Interviewer: The target is the ribonuclease VapC from Pseudomonadota: MYLLDTNIVSELRRPRPHGAVLAWLESVPDQDLHLAAVTLAEIQAGIEITREQDTAKAAEIESWLDQVAVTYNILDTDGSVFRAWARLMHRQQDHLIEDALIAATAQVHDLTVVTRNIADFERFDVRIFNPFAPR

The starting design is a 92-residue minibinder: MSLEPTKPSEEDEELARELARKLAREYPRLARFLIRFLLRGVRRSGDDVYFEFVAPNGETIVIGRSPSGNLYVFGEPTPELLRELYEILKRR

Structure prediction before any mutation:
């Protein structure tokens, strides 16, 4: 069972999404694909930046995020996840807060983190899979 | 508000959310496939509603919805896109 990092979801919006990522996503049953709640927050933060410059574009991306939120299995950040997060964040730098929330969500739900950036998650005790890997 | 007409963009947003929920419930593989697209417009013709989805590369899929809620594919997708749709519809 899998937890998608924000960059995997964003890849789907590229003009030519990476073929290996598309093939992998198609091979996974729908019930096995999850997003952490913090991924929605990261995307929403980007929408707010866009809204300062282009309100019509921000609305388009927000409609797309609404689709994402009902299409994938969204895992809320509850007390169990926050306790796991606090353990992971012990003596870590603040720029790791979001990645640690994803890792904590994966630990609590026994999920594999799917990401392009293995290094971002190597410090956390979680399984990692990179669908961009050479094949 | 029953006294003020719904603005087209507000009504279109609610129709799009209704479609997204129906797809996620009834056609989860198609729902995931359509994440590659942006909804560019909602149109009405007769009693049917049409949802135009456009990929960043310009490819288009139109999903029609009948008054009974039946969904159908409309328009002329590329051969590659048709193959993907066929595989999605063939599998559950």
């Amino acid at each position: 069972m899998y937890l998608l990092d924000t960059n995997i979801v964003s890849e789907l919006r590229r003009p030519r999404p990476h073929g290996a990522v598309l093939a992998w996503l198609e091979s996974v049953p729908d019930q096995d694909l999850h997003l952490a709640a913090v991924t929605l927050a990261e995307i929403q933060a980007g929408i707010e930046i866009t809204r300062e410059q282009d309100t019509a574009k921000a609305a388009e991306i927000e409609s797309w995020l609404d689709q994402v939120a009902v299409t994938y299995n969204i895992l809320d950040t509850d007390g169990s996840v926050f306790r796991a997060w606090a353990r992971l964040m012990h003596r870590q730098q603040d720029h790791l807060i979001e990645d640690a929330l994803i890792a904590a969500t994966a630990q609590v739900h026994d999920l594999t983190v799917v990401t392009r950036n293995i290094a971002d998650f190597e410090r956390f005790d979680v399984r990692i899979f990179n669908p961009f890997a050479p094949r | 508000m029953s006294l003020e007409p719904t603005k087209p963009s507000e009504e279109d947003e609610e129709l799009a959310r209704e479609l997204a929920r129906k797809l996620a419930r009834e056609y989860p593989r198609l729902a995931r496939f359509l994440i590659r697209f942006l909804l560019r417009g909602v149109r009405r013709s007769g009693d049917d509603v049409y949802f135009e989805f456009v990929a960043p590369n310009g490819e288009t899929i139109v999903i029609g919805r009948s008054p009974s809620g039946n969904l159908y594919v409309f328009g002329e997708p590329t051969p590659e896109l048709l193959r993907e749709l066929y595989e999605i519809l063939k599998r559950r």

How does it sit?

Designer: Mostly on its second helix. Binder I35 lies among target L12, W64, Q67, V68 and T71, while binder R32 forms a salt bridge with target D30 and hydrogen bonds to the backbone of target L25 and V28. Binder R36 rests on target L22, and binder L38 on target W64. Every structure and binding effect here is a model's prediction, with no assay behind it.

Interviewer: Take binder substitutions P28->L, L39->T and P56->I. P28 touches target D30, L39 grazes target Q67, and P56 meets target R14 and P15. Is the predicted effect on affinity positive, negative or null?

Designer: Strongly negative. The model cannot place this design reliably. Losing two prolines may loosen the backbone, and threonine makes strand 1 more polar, but I can't separate those effects.

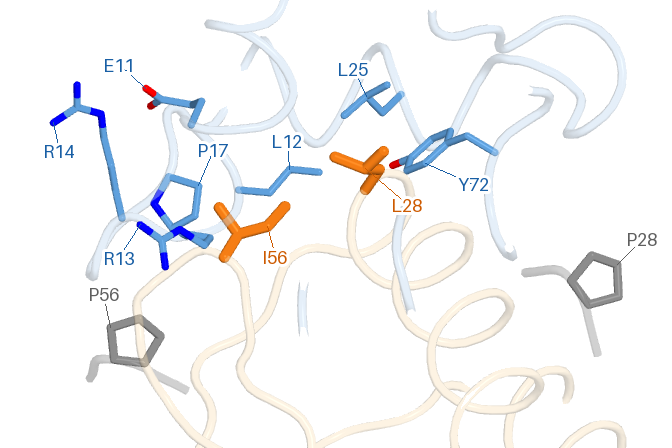
P56->I and P28->L, overlaid on the earlier pose near target R13, R14 and L25, with old side chains gray, new ones orange and target residues blue. Each close-up shows one of several predicted models, with close polar atoms joined by dashes; the discussion ignores those that don't recur across predictions.

Interviewer: Estimate how P28->D, R32->K and L39->R affect binding. These replace the binder's contacts with target D30, the nearby backbone and Q67.

Designer: They likely impair it greatly, and no dependable pose emerges. Aspartate could repel target D30, and lysine lacks arginine's spread of hydrogen-bond donors, though neither is tested alone.

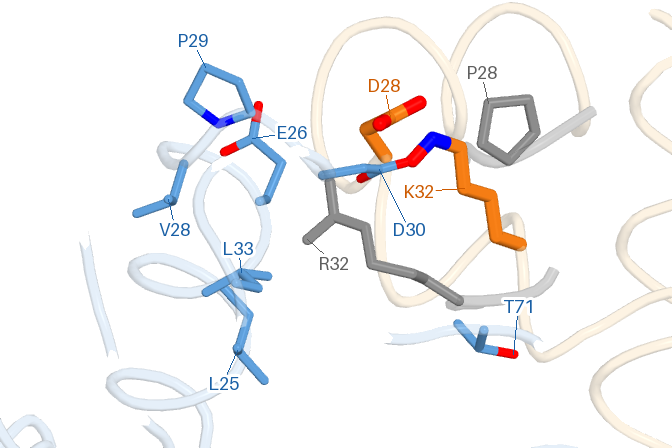
R32->K and P28->D near target L25, V28 and D30.

Interviewer: Consider E13->Y, L39->I and T60->I, where only L39 touches the target, lightly. True or false: this design and the starting one bind about equally?

Designer: False; it is predicted to bind far better and becomes the incumbent, the best design so far. Binder Y13 lies against target A59 and S63, whose small side chains plausibly leave room for a ring. Binder I39 skims target E60, S63 and Q67, and I60 makes no lasting contact. Binder R17 gains a salt bridge with target D66 and binder L38 reaches target E60, while P28 leaves target D30. Tyrosine is a tempting explanation, but the credit belongs to the group.

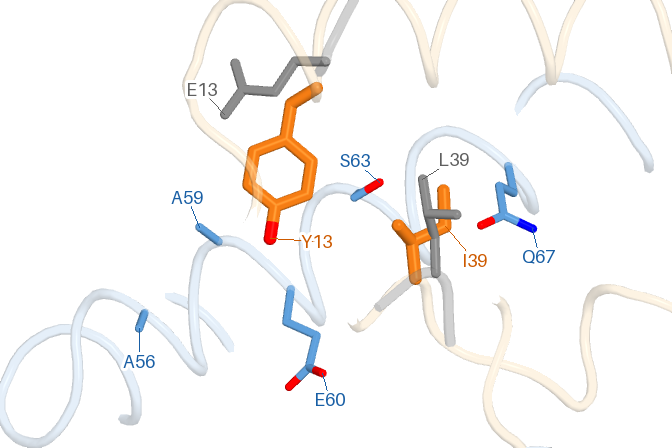
E13->Y and L39->I beside target A59, E60, S63 and Q67.

Interviewer: Would I regret ordering E10->L, I35->A and P56->E? E10 has no regular partner, I35 fills the patch around target W64, and P56 meets target R14 and P15.

Designer: Probably; predicted binding gets much worse. A35 keeps only the backbone hydrogen bond to target W64. L10 and E56 merely brush the target, and binder R32 loses its bond to target L25. I suspect the emptied hydrophobic patch matters most.

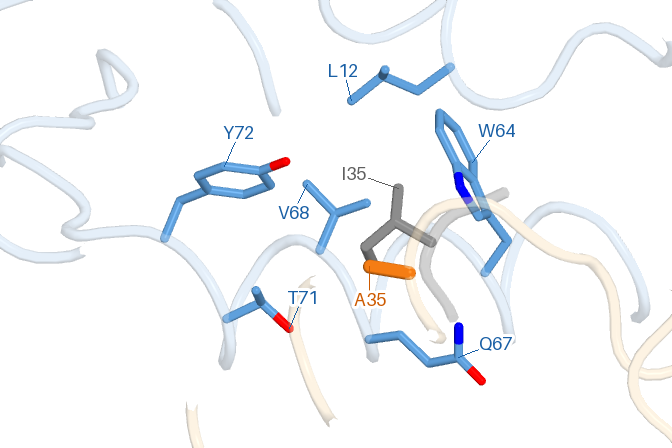
I35->A against target L12, W64, V68 and T71.

Interviewer: What sign of effect does the model give I39->S alone? The isoleucine just skims target E60, S63 and Q67.

Designer: Negative, by a wide margin, with no trustworthy pose. Such light contacts hardly explain that. A hydrophobic side chain here may support the binder's strand, which would also fit the earlier designs carrying threonine and arginine.

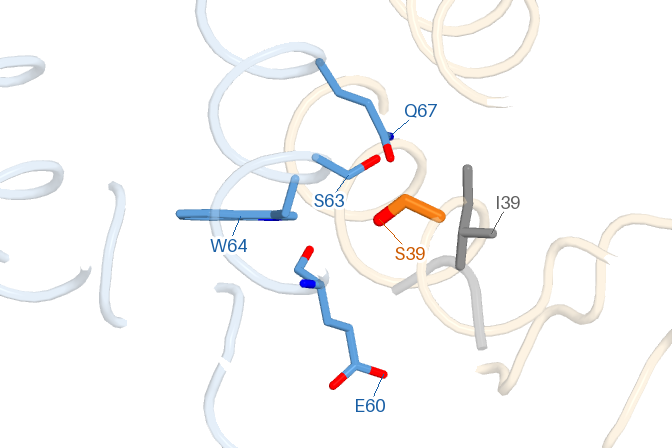
I39->S, overlaid on the earlier pose beside target E60, S63, W64 and Q67.

Interviewer: Give me an estimate for A16->S, L34->T and R91->W. A16 brushes target S63, L34 brushes target Q67, and R91 has no stable contact.

Designer: They likely impair binding severely, leaving the placement uncertain. Serine and threonine suit helices less than alanine and leucine do, so both interface helices might be weakened.

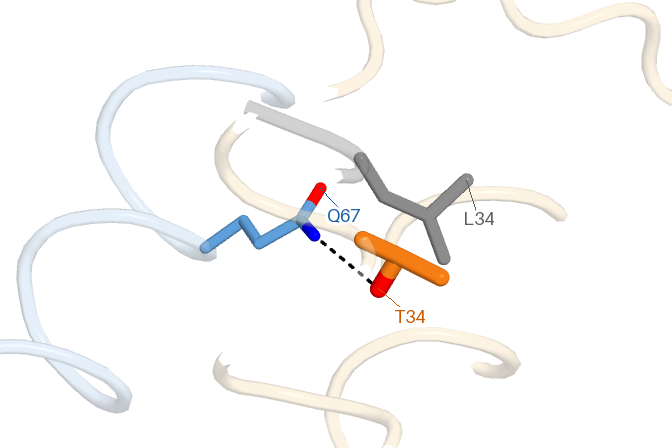
L34->T near target Q67.

Interviewer: F53->T changes a strand 2 residue that grazes target Q67. I claim it binds about as well as the incumbent. True?

Designer: False; it is predicted to bind worse. Threonine loses that touch, and binder R40 loses a contact with target E60. The ring may brace the binder's surrounding structure.

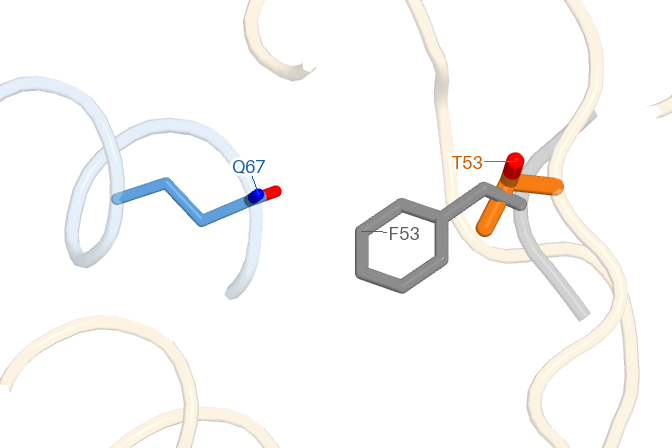
F53->T near target Q67.

Interviewer: R17->H, R32->K and F53->L replace the salt-bridge partners of target D66 and D30, plus the ring near target Q67. Would I regret that order?

Designer: Probably; expected binding falls sharply, and the model settles on no pose. Histidine is shorter than arginine and mostly uncharged, so it would pair poorly with target D66. Lysine at 32 is again suspect, but again has company.

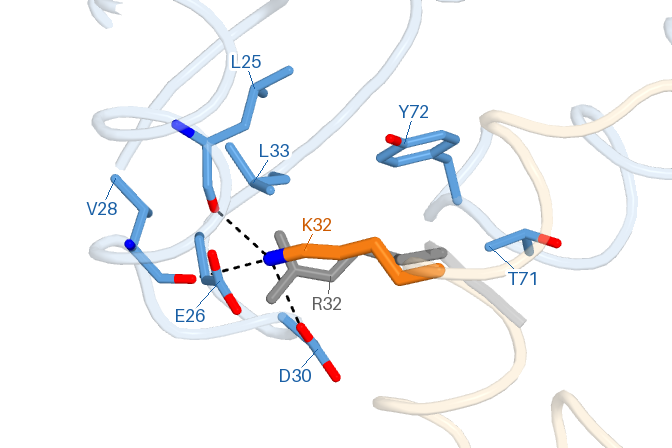
R32->K near target L25, V28, D30 and T71.

Interviewer: In A16->T, A24->D and F37->L, the old residues brush target S63, rest on target V70 and graze target W64, respectively. Positive, negative or null?

Designer: Very negative in the prediction, with no reliable complex. Aspartate would put a charge against hydrophobic target V70, although the other two substitutions could also disturb the fold.

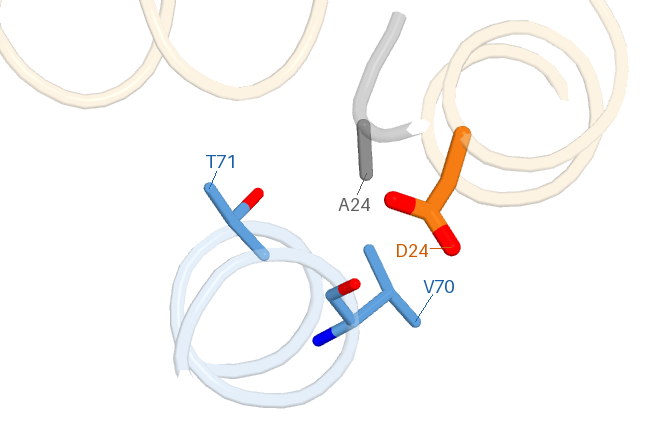
A24->D beside target V70 and T71.

Interviewer: Does I35->L improve, impair or maintain binding? That isoleucine touches target L12, W64, Q67, V68 and T71.

Designer: It likely improves it, and this design becomes the incumbent. Leucine keeps the backbone hydrogen bond to target W64 but trades packing against that residue for target Y72. Binder L38 loses target E60. Leucine branches farther from the backbone, which may fit both this patch and its own helix better.

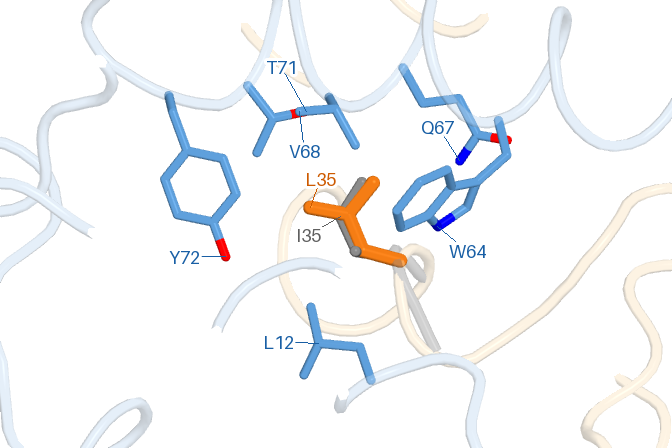
I35->L among target L12, W64, V68, T71 and Y72.

Interviewer: E84->R reverses a charge on helix 3, where the glutamate has no lasting target contact. Binding stays about equal: true or false?

Designer: True, as modelled, so the incumbent stays. Arginine finds no partner either, which probably explains why the charge matters little.

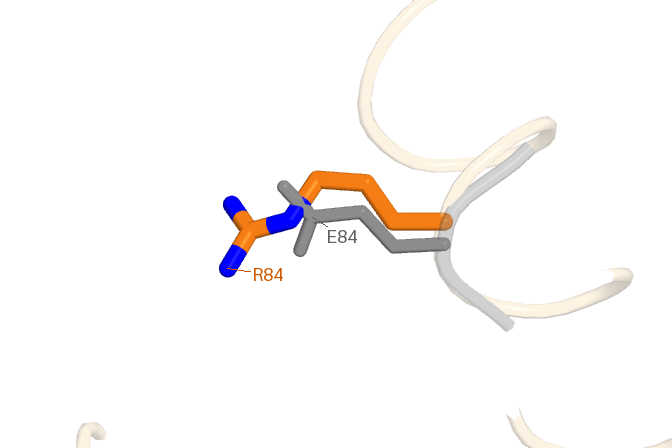
E84->R, with no target residue close enough to show.

Interviewer: Would I regret F53->Y, P77->N and L82->A? F53 grazes target Q67, and the others have no steady partner there.

Designer: No, predicted binding improves, and all three enter the incumbent. Y53 still just grazes target Q67, and N77 and A82 stay out of the interface. Binder R21 gains contact with target V70. Tyrosine preserves the ring that threonine removed, but the contacts don't reveal which substitution helps.

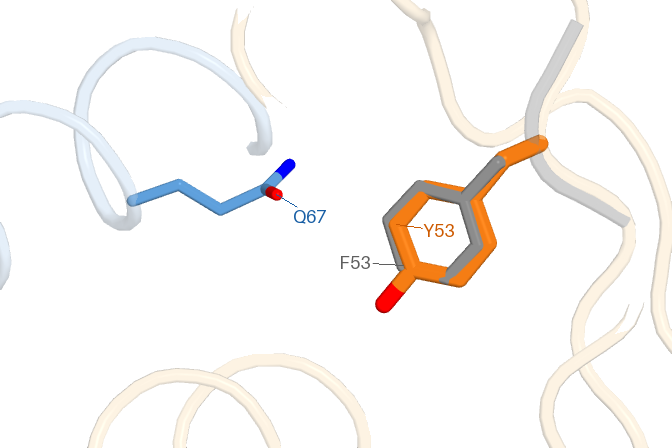
F53->Y near target Q67.

Interviewer: What is the computed effect of R65->Y, at a strand 3 position with no regular target contact?

Designer: Essentially null, and it isn't kept. Tyrosine doesn't engage the target either, and strands generally accommodate it well.

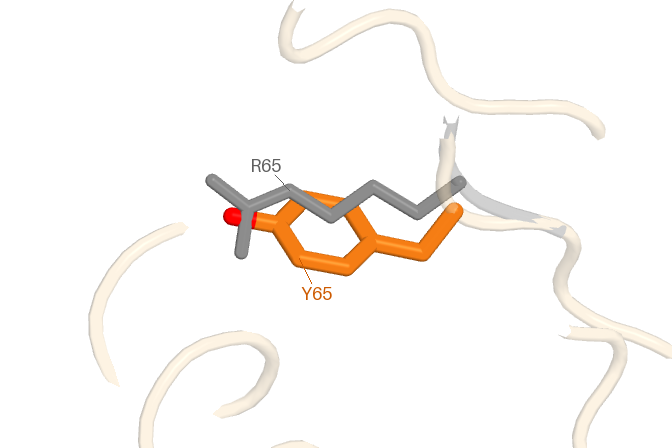
R65->Y, with no target residue within drawing range.

Interviewer: Estimate the effect of binder L71->I, T78->S and E84->R. None of the old residues holds a target contact.

Designer: They likely impair binding heavily; the model loses any firm placement. Contacts don't explain it. E84->R is neutral alone, so the other two or the combination may disturb the fold.

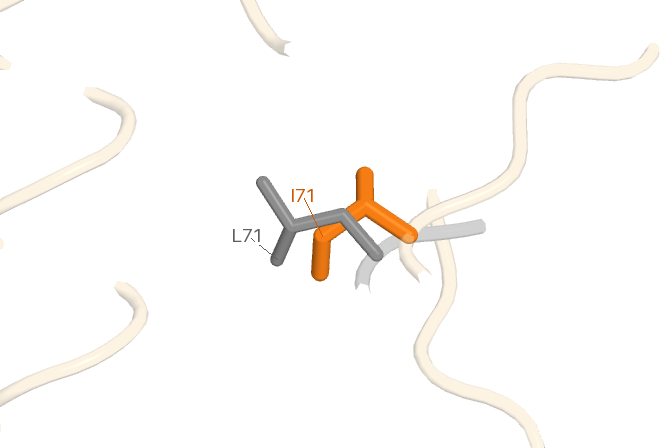
L71->I, overlaid on the earlier pose, with no target residue nearby.

Interviewer: Suppose I claim that R65->Y, L71->I and E84->R, all at binder positions outside the interface, together match the incumbent.

Designer: True, they are predicted to bind about equally, and the incumbent stands. None gains a contact. So L71->I is tolerated, at least in this company.

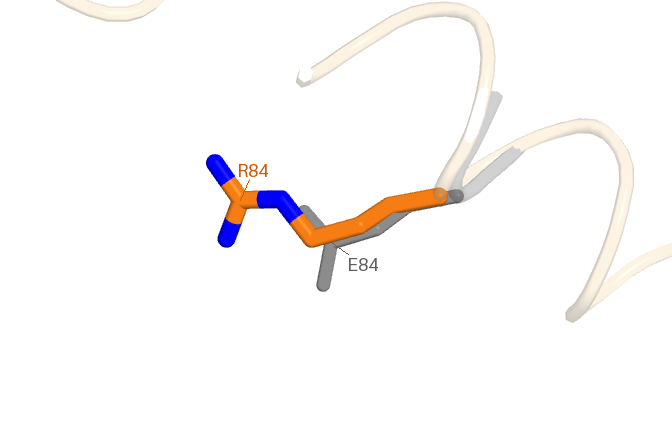
E84->R, shown without target residues because none is close.

Interviewer: And binder Y72->E, T78->S and E84->R, also without steady target contacts? Any regrets?

Designer: Not really; predicted binding is about unchanged, so nothing is carried forward. The new residues make no lasting contacts. With T78->S tolerated here too, the earlier collapse may reflect its pairing with L71->I, or instability in the prediction.

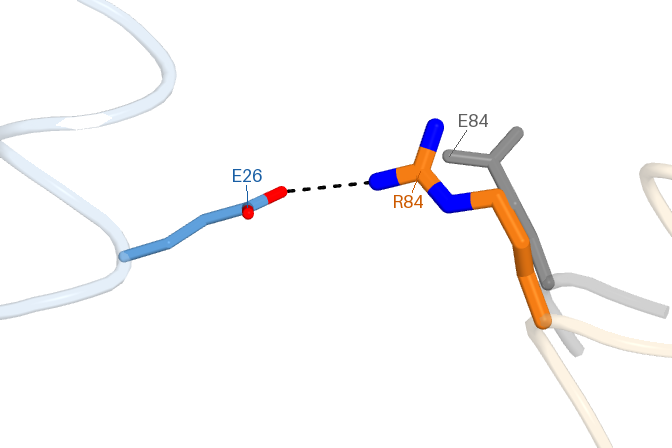
E84->R with target E26.

Interviewer: For A24->K, A31->D and L38->M, the old residues rest on target V70, brush target T71 and lie against target W64. Which way does affinity go?

Designer: The predicted effect is negative, despite new contacts. K24 forms a salt bridge with target D30, K24 and D31 both hydrogen-bond to target T71, and M38 spreads to target E60 and I61. Binder P56 gains target R13, while binder A20 loses target Q67. Burying charged groups may cost more than their bonds repay.

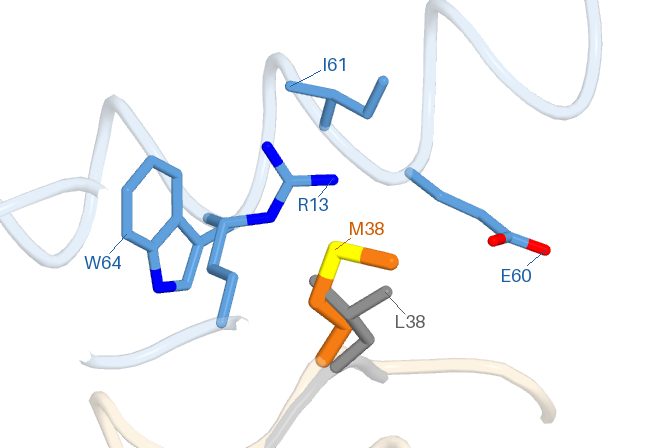
L38->M beside target R13, E60, I61 and W64.

Interviewer: Estimate K7->M, R36->K and R40->Q. K7 grazes target A56, R36 rests on target L22, and R40 forms a salt bridge with target E60.

Designer: They likely impair binding greatly. M7 loses its touch, K36 still meets target L22, and Q40 stays against target E60 without the salt bridge. That lost charge pairing is a plausible cause, though it isn't isolated.

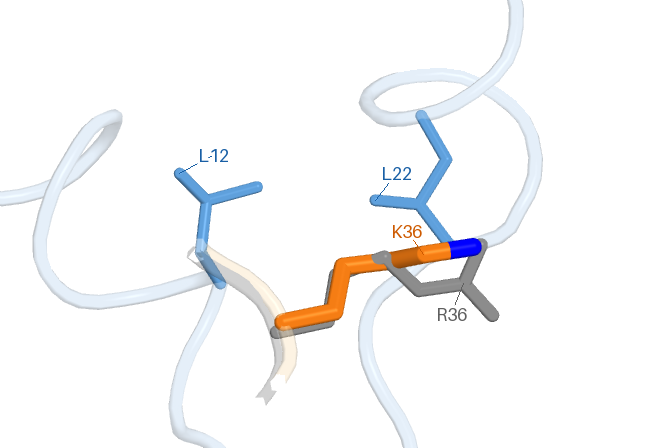
R36->K near target L12 and L22.

Interviewer: Which design comes out best overall?

Designer: The one carrying E13->Y, I35->L, L39->I, F53->Y, T60->I, P77->N and L82->A. It is predicted to bind far better than the start, with a confidently modelled interface: MSLEPTKPSEEDYELARELARKLAREYPRLARFLLRFLIRGVRRSGDDVYFEYVAPNGEIIVIGRSPSGNLYVFGENTPELARELYEILKRR

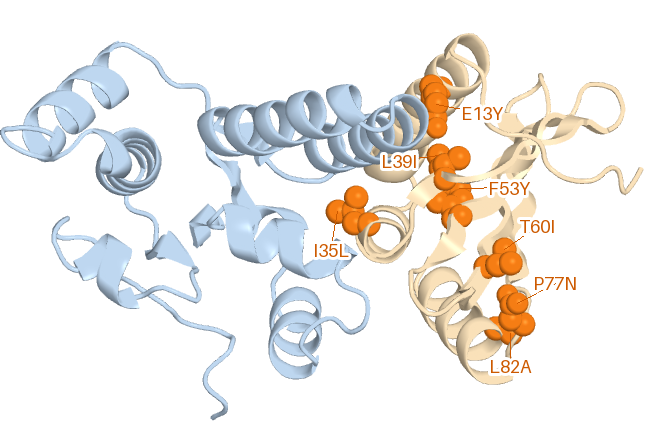
The final complex, with the target pale blue, the binder pale orange and side chains that differ from the start as orange spheres.

Interviewer: So what does this target want from a binder?

Designer: The predictions favor a substantial hydrophobic side chain at binder position 35, leucine over isoleucine, against target L12, V68, T71 and Y72, with L38 alongside on target W64. Around that center, they favor arginines at binder 17, 32 and 40, pairing with target D66, D30 and E60. Binder helix 1 adds Y13 against target A59 and S63, A20 against target Q67, and R21 and A24 against target V70. Most of these preferences rest on grouped substitutions or on contacts alone.

Single substitutions support keeping binder 39 hydrophobic and binder 53 aromatic, though both touch the target only lightly. The predictions argue against small polar residues there and, less directly, against shrinking position 35, charging position 24 or replacing the salt-bridging arginines. Binder positions 65 and 84 tolerate the changes tried singly, but combinations away from the interface can still undo predicted binding.